Reading mutations at the interface of a minibinder and D,D-heptose 1,7-bisphosphate phosphatase

A loop phenylalanine gives this site its character: together with nearby leucine, isoleucine and methionine side chains, it offers a binder a greasy surface. The target is D,D-heptose 1,7-bisphosphate phosphatase from Gammaproteobacteria, an enzyme that helps make the heptose used in bacterial lipopolysaccharide. The binder is an 81-residue minibinder.

Target sequence: MAQSVPAIFLDRDGTINVDHGYVHEIDNFEFIDGVIDAMRQLKEMGFALVVVTNQSGIARGKFSEAQFETLTEWMDWSLADRGVDLDGIYYCPHHPQGTG
Starting binder sequence: LSFEELKEFHRIAYNMYKAKEKYYKKKAKKKKKYQKYLDSAREALSLLREIAKLIEKDEEAFMEAMEKFGREHMGMVYIDR

Computed backbone of the complex, before any changes:
Amino acid sequence: MAQSVPAIFLDRDGTINVDHGYVHEIDNFEFIDGVIDAMRQLKEMGFALVVVTNQSGIARGKFSEAQFETLTEWMDWSLADRGVDLDGIYYCPHHPQGTG
Amino acid sequence: LSFEELKEFHRIAYNMYKAKEKYYKKKAKKKKKYQKYLDSAREALSLLREIAKLIEKDEEAFMEAMEKFGREHMGMVYIDR
């Protein structure tokens, strides 16, 4: 049974939230409301939604991984409360090819 | 995706990029770093307007163009279940 499902991969910064640079606190996280409404409608159509983001601020010491995780949990919950149940959230704390 | 589903997808995508354009139009006036988001949104909107013209003219061409838009601008892929 090879039934395919369309999946949309969205960047967090600049699309879901306003890219103010090194967004890592709830107070600095500003949703773009019309984008969130579109995400909800895509979910209602049966699309899978995956958020992908690079968080080089962690590698550069601008904020901790724990701060990022707290914000990410809040974002996930906030989106779910608005009807957007994400199918995945992936991040890289280093520049694109994370090296320790 | 069916023709009706792709029309709905087109409508949703258009509204999404309109929201981004509206927001970043104001931001880019103040800080040039936001210009890239404004330019990207405007490019997507221009393509979506051209794709919309196909809805009444060539149903199959619309579907192909909208699938291509999804792949190229929204990271759309089909995944197995």
């Amino acid at each position: 049974m090879a039934q395919s499902v369309p999946a949309i991969f969205l960047d967090r910064d600049g699309t879901i939230n306003v890219d103010h640079g090194y967004v890592h606190e709830i107070d600095n996280f500003e949703f773009i409301d019309g984008v969130i409404d579109a995400m909800r409608q895509l979910k209602e159509m049966g699309f899978a939604l995956v958020v992908v983001t690079n968080q080089s601020g962690i590698a550069r010491g601008k904020f901790s991984e724990a701060q990022f995780e707290t914000l990410t949990e809040w974002m996930d919950w906030s989106l779910a409360d608005r009807g957007v149940d994400l199918d995945g959230i992936y991040y890289c704390p280093h520049h694109p090819q994370g090296t320790g | 995706l069916s023709f009706e589903e792709l029309k709905e997808f087109h409508r949703i995508a258009y509204n999404m990029y309109k929201a981004k354009e509206k927001y970043y139009k104001k931001k880019a006036k103040k800080k040039k770093k936001y210009q890239k988001y404004l330019d990207s949104a405007r490019e997507a909107l221009s393509l979506l307007r051209e794709i919309a013209k196909l809805i009444e003219k060539d149903e199959e061409a619309f579907m192909e163009a909208m699938e291509k838009f999804g792949r190229e601008h929204m990271g759309m892929v089909y995944i197995d279940r």

That phenylalanine is target Phe47. Near it lie target Ile8, Leu42 and Met45, and a more polar stretch runs through target Gly14, Thr15, Asp19, His20 and Glu30. In the starting design, binder helix 1 covers much of both regions, helix 2 reaches Asp19 and His20, and a strand near the binder's C-terminus pairs with target residues 5 to 7. All structures and outcomes here are computed, not measured, and real binding may differ.

In each round, mutations are made in the parent sequence, the best design so far. Try to answer before reading the prediction.

1. Determine whether predicted binding rises after p.Leu1Met. Binder Leu1, in the N-terminal loop, packs against target Pro6. Prediction: Yes, it rises. Met1 keeps Pro6 and also reaches target Phe47, probably because methionine is a longer hydrophobic side chain. The mutation joins the parent sequence.

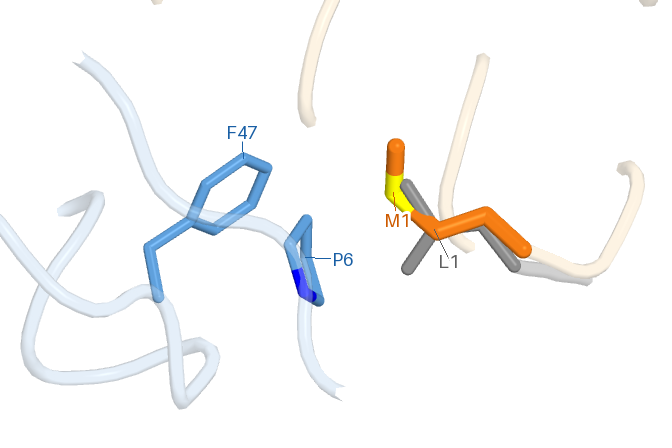
Close-up of p.Leu1Met near target Pro6 and Phe47, with the old side chain gray, the new one orange and the target's residues blue. These views use one predicted model apiece and draw its polar contacts as dashes; the description keeps to bonds found in a majority of the models.

2. If it isn't too much trouble, could you let me know whether p.Met16Phe is likely to hurt the interaction with the target? Binder Met16, on helix 1, rests on target Val35 and Ala38. Prediction: No, the interaction probably stays the same. Phe16 keeps both contacts and adds target Leu10 and Thr15. Elsewhere, one backbone hydrogen bond appears (binder Gly75 to target Phe9) and another goes (binder Arg81 to target Gln3), which may be why the larger ring brings no net gain. The parent sequence is unchanged.

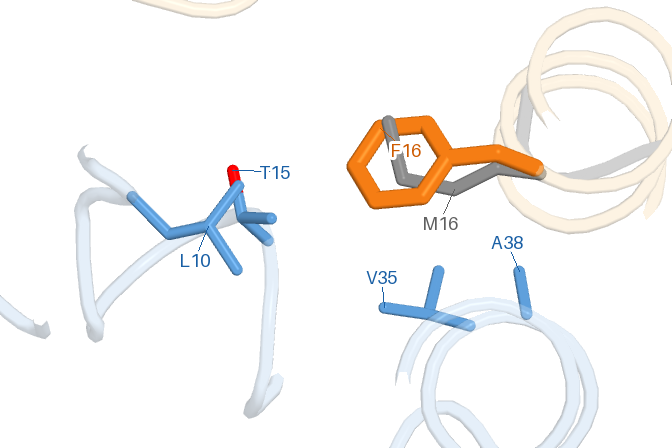
Close-up of p.Met16Phe with target Leu10, Thr15, Val35 and Ala38.

3. What's the predicted binding outcome of p.Tyr34Glu + p.Met76Asp + p.Val77Glu? Binder Tyr34, on helix 2, packs on target Val18 and hydrogen-bonds to His20. Met76 covers target Pro6 and Ile8. Val77 packs on target Phe9 and pairs through its backbone with Ala7. Prediction: A reduction. Glu34 and Asp76 hold no lasting contact, and Glu77 only grazes Phe9. A new salt bridge from binder Lys33 to target Asp19 doesn't make up for this. Acids probably suit the hydrophobic surface near Pro6 and Ile8 poorly, but the three mutations can't be separated. None is kept.

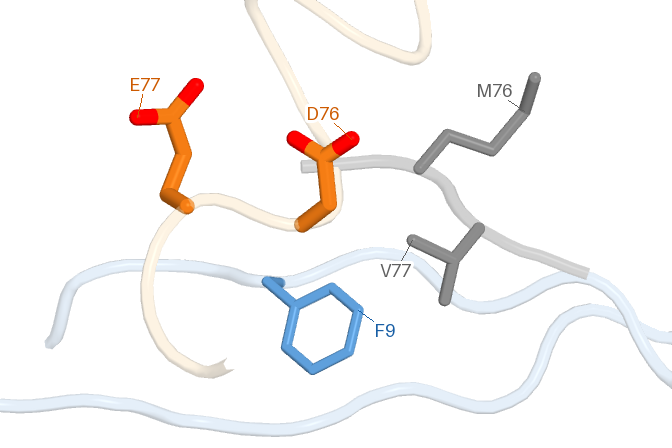
Close-up of p.Met76Asp and p.Val77Glu near target Phe9, with the old binder laid onto the new pose.

4. Judge the p.Glu5Met + p.Lys33Ile + p.Met76Arg variant: does predicted binding to the target drop? Binder Glu5 lightly touches target Met45, Lys33 hydrogen-bonds to the backbone of His20, and Met76 covers Pro6 and Ile8. Prediction: Yes, it drops. Met5 gains nothing clear, Ile33 only brushes target Asp19, and Arg76 keeps Ile8 but leaves Pro6. An isoleucine side chain can't form a hydrogen bond, which may be part of the cost, though the shares are unknown. The parent sequence stays.

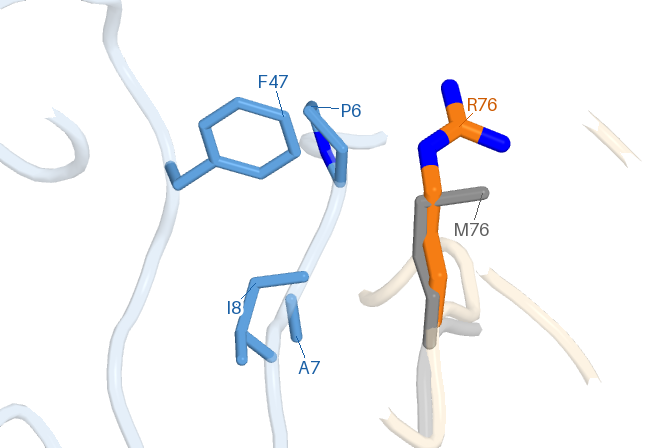
Close-up of p.Met76Arg with target Pro6, Ala7, Ile8 and Phe47.

5. Determine whether predicted binding rises after p.Phe9Met. Binder Phe9, on helix 1, packs on target Ile8, Leu42 and Phe47. Prediction: No, it stays flat. Met9 keeps only Phe47, while binder Met76 now reaches Phe47 too. That compensation, from one flexible hydrophobic side chain to another, may explain the level result. The mutation is not carried forward.

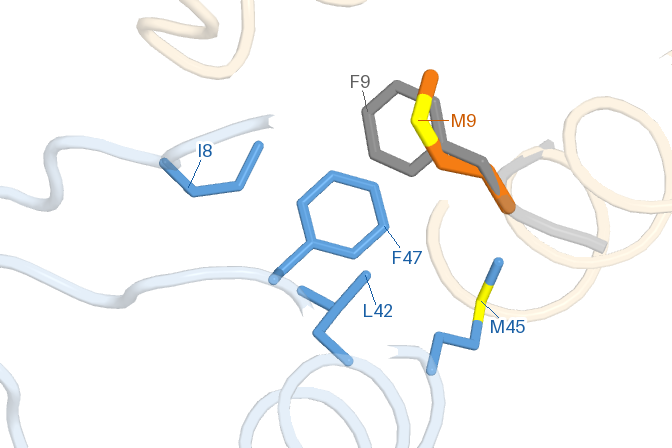
Close-up of p.Phe9Met with target Ile8, Leu42, Met45 and Phe47.

6. If it isn't too much trouble, could you let me know whether p.Gly75Val is likely to hurt the interaction with the target? Binder Gly75, in the loop before the strand, lightly touches target Ala7, Ile8 and Phe9. Prediction: No, the interaction probably stays the same. Val75 packs on Phe9, but binder Tyr78 lets go of target Ser4, so a small hydrophobic gain may be offset. The parent sequence is unchanged.

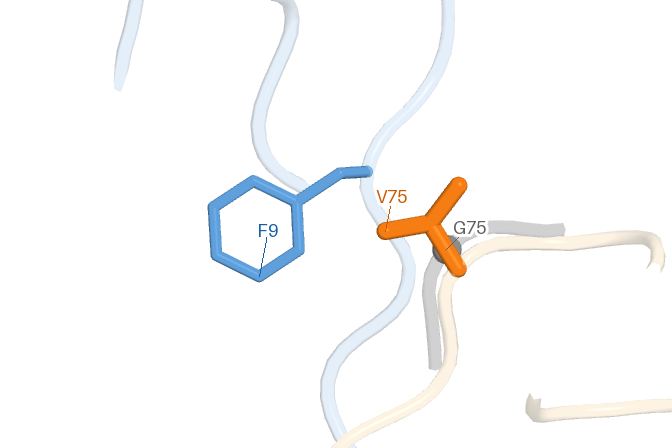
Close-up of p.Gly75Val beside target Phe9.

7. What's the predicted binding outcome of p.Tyr24Lys? Binder Tyr24, on helix 1, hydrogen-bonds to the backbone of target Gly14 and packs on Gly14 and Ile32. Prediction: A reduction. Lys24 merely skims Gly14, and binder Tyr37 loses its contacts with target Gly14 and Asp19. Binder Tyr23 gains a hydrogen bond to the Asp19 backbone, apparently not enough. A charged chain is probably a poor stand-in for tyrosine's packing surface. The mutation is dropped.

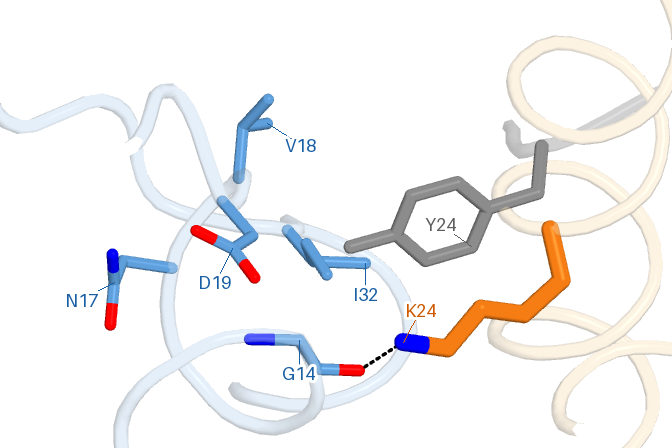
Close-up of p.Tyr24Lys with target Gly14, Asn17, Val18, Asp19 and Ile32.

8. Judge the p.Lys27Gln variant: does predicted binding to the target drop? Binder Lys27, on helix 1, forms a salt bridge with target Glu30. Prediction: No, it holds steady. Gln27 is uncharged, so the bridge is gone, and no steady contact replaces it. The likely reading is that this one bridge adds little in the model. The parent sequence stays.

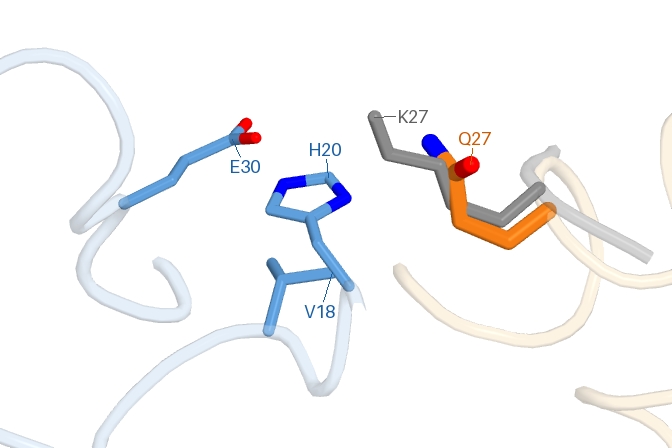
Close-up of p.Lys27Gln with target Val18, His20 and Glu30.

9. Determine whether predicted binding rises after p.Lys20Glu. Binder Lys20, on helix 1, packs on target Thr15 and Val35 and hydrogen-bonds to Thr15. Prediction: No, it stays flat. Glu20 keeps Val35 but loses Thr15. The lost contacts would suggest a cost, and the structure doesn't show why none appears. The mutation is not kept.

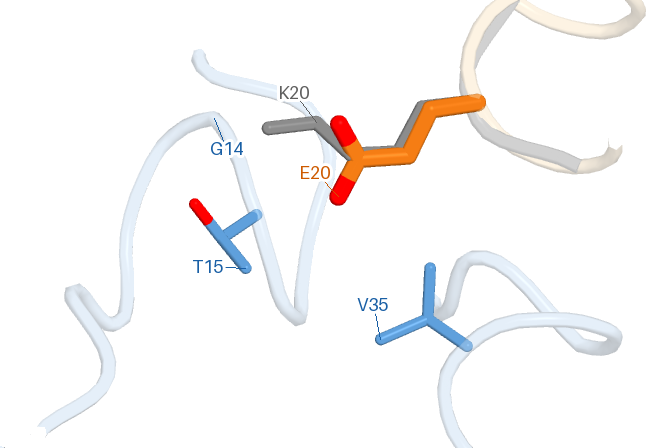
Close-up of p.Lys20Glu with target Gly14, Thr15 and Val35.

10. If it isn't too much trouble, could you let me know whether p.Gly75Pro is likely to hurt the interaction with the target? This is the same loop glycine, lightly touching target Ala7, Ile8 and Phe9. Prediction: No, the interaction probably stays the same. Pro75 packs on Phe9 and takes over the backbone hydrogen bond that binder Met74 had made to it, while Met76 reaches target Phe47. One backbone bond replacing another probably helps keep the balance. The parent sequence is unchanged.

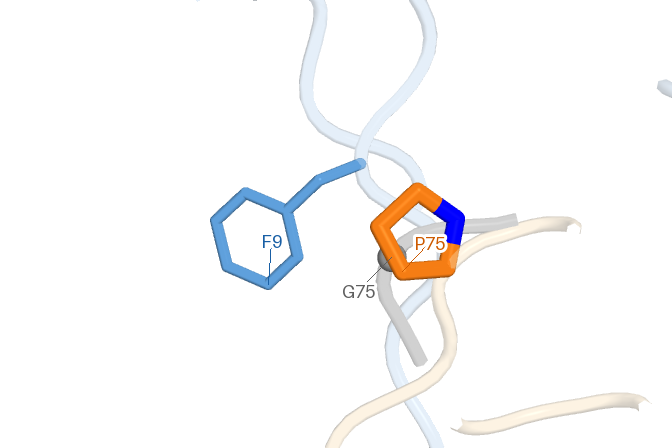
Close-up of p.Gly75Pro beside target Phe9.

11. What's the predicted binding outcome of p.Lys20Ile + p.Met76Phe + p.Val77Ile? Binder Lys20 touches target Thr15 and Val35, Met76 covers Pro6 and Ile8, and Val77 pairs with Ala7 and packs on Phe9. Prediction: No meaningful shift. Ile20 and Ile77 keep the old packing, and Phe76 adds target Phe47. Against that, binder Met1 loses Pro6, and Tyr24 loses its hydrogen bond to Gly14. Gains and losses may cancel. None of the three is kept.

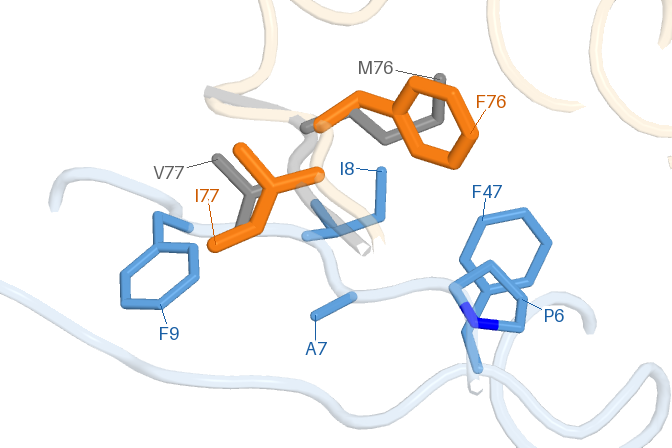
Close-up of p.Met76Phe and p.Val77Ile with target Pro6, Ala7, Ile8, Phe9 and Phe47.

12. Judge the p.Phe9Met + p.Ala19Gln + p.Met76Phe variant: does predicted binding to the target drop? Binder Phe9 packs on target Ile8, Leu42 and Phe47, Ala19 sits against Gly34, and Met76 covers Pro6 and Ile8. Prediction: Yes, it drops. Met9 keeps only Phe47, Phe76 adds Phe47, and Gln19 hydrogen-bonds to the Gly34 backbone. However, binder Met16 loses Val35 and Lys20 loses Thr15. Because p.Phe9Met alone is level, the larger, polar Gln19 is a suspect, but so is the combination. The parent sequence stays.

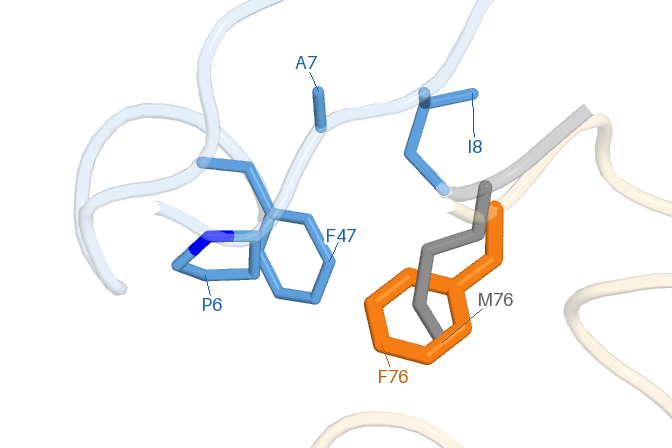
Close-up of p.Met76Phe with target Pro6, Ala7, Ile8 and Phe47.

13. Determine whether predicted binding rises after p.Lys20Leu + p.Tyr23Lys + p.Met74Phe. Binder Lys20 touches target Thr15 and Val35. Tyr23 packs on Val18, Glu30 and Ile32 and hydrogen-bonds to Glu30. Met74, at the end of helix 3, packs on Ile8 and pairs with the Phe9 backbone. Prediction: Yes, it rises, and by a large margin. Leu20 adds Ile32, Lys23 forms a salt bridge with Glu30, and Phe74 adds Leu10. Better-matched charge and more hydrophobic contact probably both contribute, but the shares can't be divided. All three mutations join p.Leu1Met in the parent sequence.

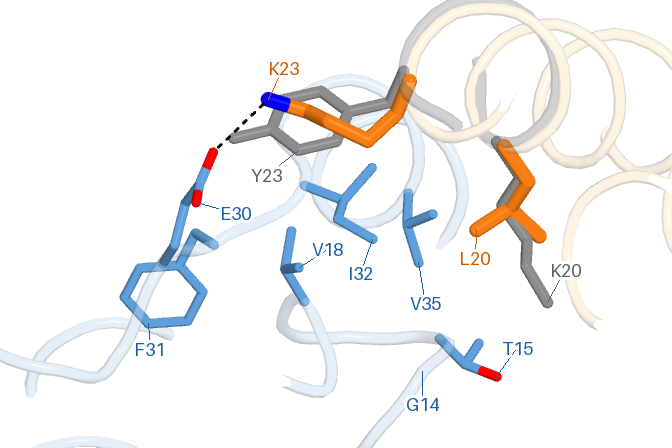
Close-up of p.Lys20Leu and p.Tyr23Lys with target Gly14, Thr15, Val18, Glu30, Phe31, Ile32 and Val35.

14. If it isn't too much trouble, could you let me know whether p.Met1Asp + p.Ile12Asp + p.Leu20Tyr is likely to hurt the interaction with the target? Binder Met1 packs on target Pro6 and Phe47, Ile12 on Ala38, Gln41, Leu42 and Met45, and Leu20 on Thr15, Ile32 and Val35. Prediction: Yes, it likely hurts it, and severely. The model no longer places the binder reliably, so there are no new contacts to read. Two acids facing hydrophobic target residues are the likeliest problem, though Tyr20 isn't cleared. The parent sequence stays.

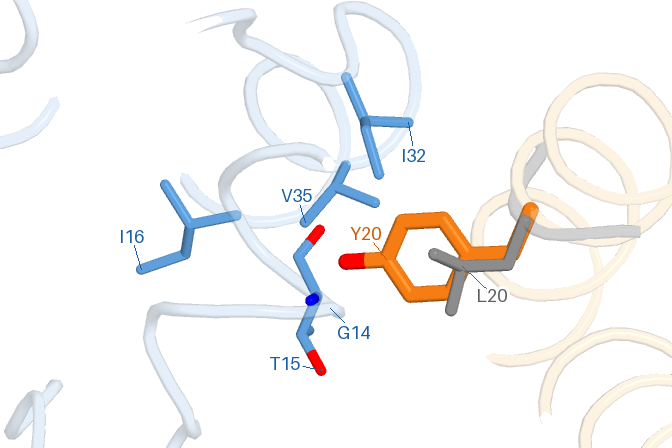
Close-up of p.Leu20Tyr with target Gly14, Thr15, Ile16, Ile32 and Val35, the variant laid onto the earlier design's pose.

15. What's the predicted binding outcome of p.Tyr24Met? Binder Tyr24 again hydrogen-bonds to the Gly14 backbone and packs on target Gly14 and Ile32. Prediction: No meaningful shift. Met24 loses the hydrogen bond and just grazes Ile32. Lysine costs at this position in round 7, so an uncharged side chain may be easier to accept, though the parent sequence has changed since then. The mutation is not kept.

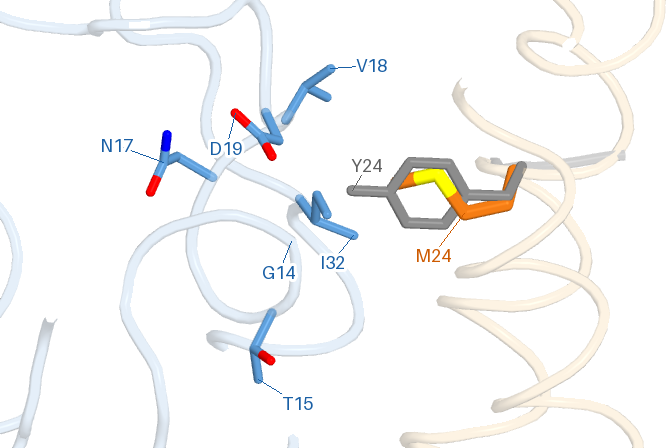
Close-up of p.Tyr24Met with target Gly14, Thr15, Asn17, Val18, Asp19 and Ile32.

16. Judge the p.Phe74Leu variant: does predicted binding to the target drop? Binder Phe74 packs on target Ile8 and Leu10 and pairs with the Phe9 backbone. Prediction: No, it holds steady. Leu74 gives up Leu10 but keeps Ile8 and the backbone bond, so a smaller hydrophobic side chain seems sufficient. The parent sequence is unchanged.

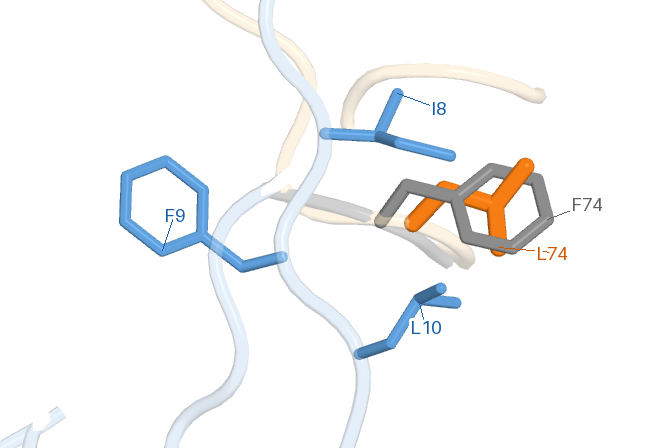
Close-up of p.Phe74Leu with target Ile8, Phe9 and Leu10.

17. Determine whether predicted binding rises after p.Ala19Thr. Binder Ala19, on helix 1, packs on target Gly34. Prediction: No, it stays flat. Thr19 keeps Gly34. Binder Lys33 gains a hydrogen bond to the Asp19 backbone, while Leu20 loses Thr15 and Tyr34 loses its hydrogen bond to His20. Threonine is only slightly larger than alanine, which may be why it is tolerated. The mutation is not kept.

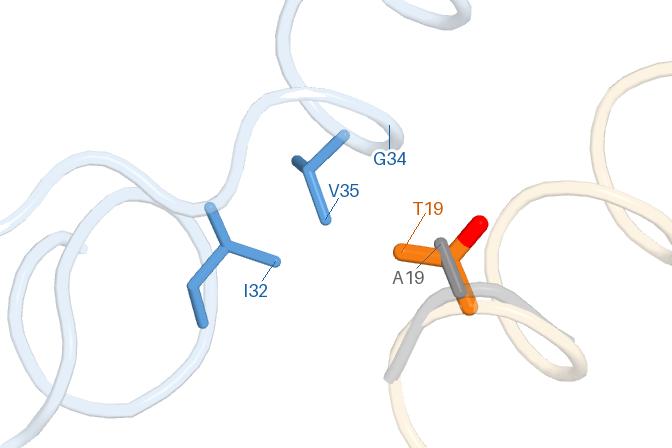
Close-up of p.Ala19Thr with target Ile32, Gly34 and Val35.

The best predicted design is therefore the parent sequence from round 13, which carries p.Leu1Met, p.Lys20Leu, p.Tyr23Lys and p.Met74Phe. It is predicted to bind far better than the starting design.

Final binder sequence: MSFEELKEFHRIAYNMYKALEKKYKKKAKKKKKYQKYLDSAREALSLLREIAKLIEKDEEAFMEAMEKFGREHFGMVYIDR

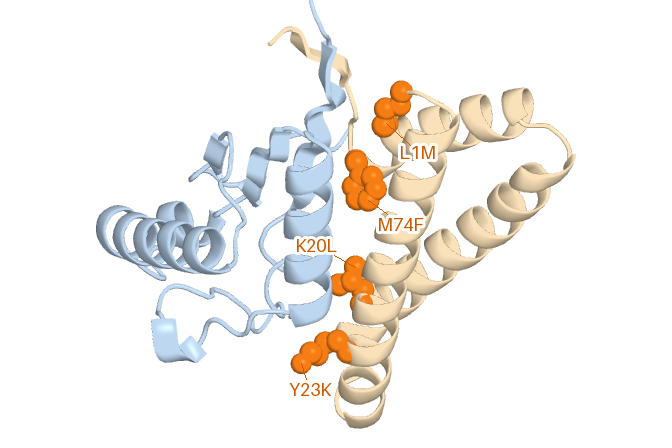
The whole final complex, target pale blue and binder pale orange, with the side chains that differ from the start shown as orange spheres.

What this target wants from a binder

The predictions favor hydrophobic side chains at binder positions 1, 9, 12, 74 and 76, facing target Pro6, Ile8, Leu10, Leu42, Met45 and Phe47. Exact shape often matters less: methionine at 9 and leucine at 74 are each level alone. Avoid charge here, since every variant with an acid at 1, 12, 76 or 77, or arginine at 76, is predicted to do worse, though always alongside other mutations.

At position 20, leucine belongs to the winning trio, yet glutamate alone is level, so hydrophobicity there looks useful rather than essential. At 23, lysine opposite target Glu30 is a sensible charge match, also untested alone. The neighboring bridge from Lys27 looks dispensable in the earlier parent sequence.

At 24, keep tyrosine or perhaps methionine, and avoid lysine. At 19, stay small. At 33 and 34, the polar contacts with target Asp19 and His20 are worth keeping, although their loss is seen only in mixed variants. Finally, preserve the strand pairing along target residues 5 to 7, and change few positions at a time so that each effect can be read.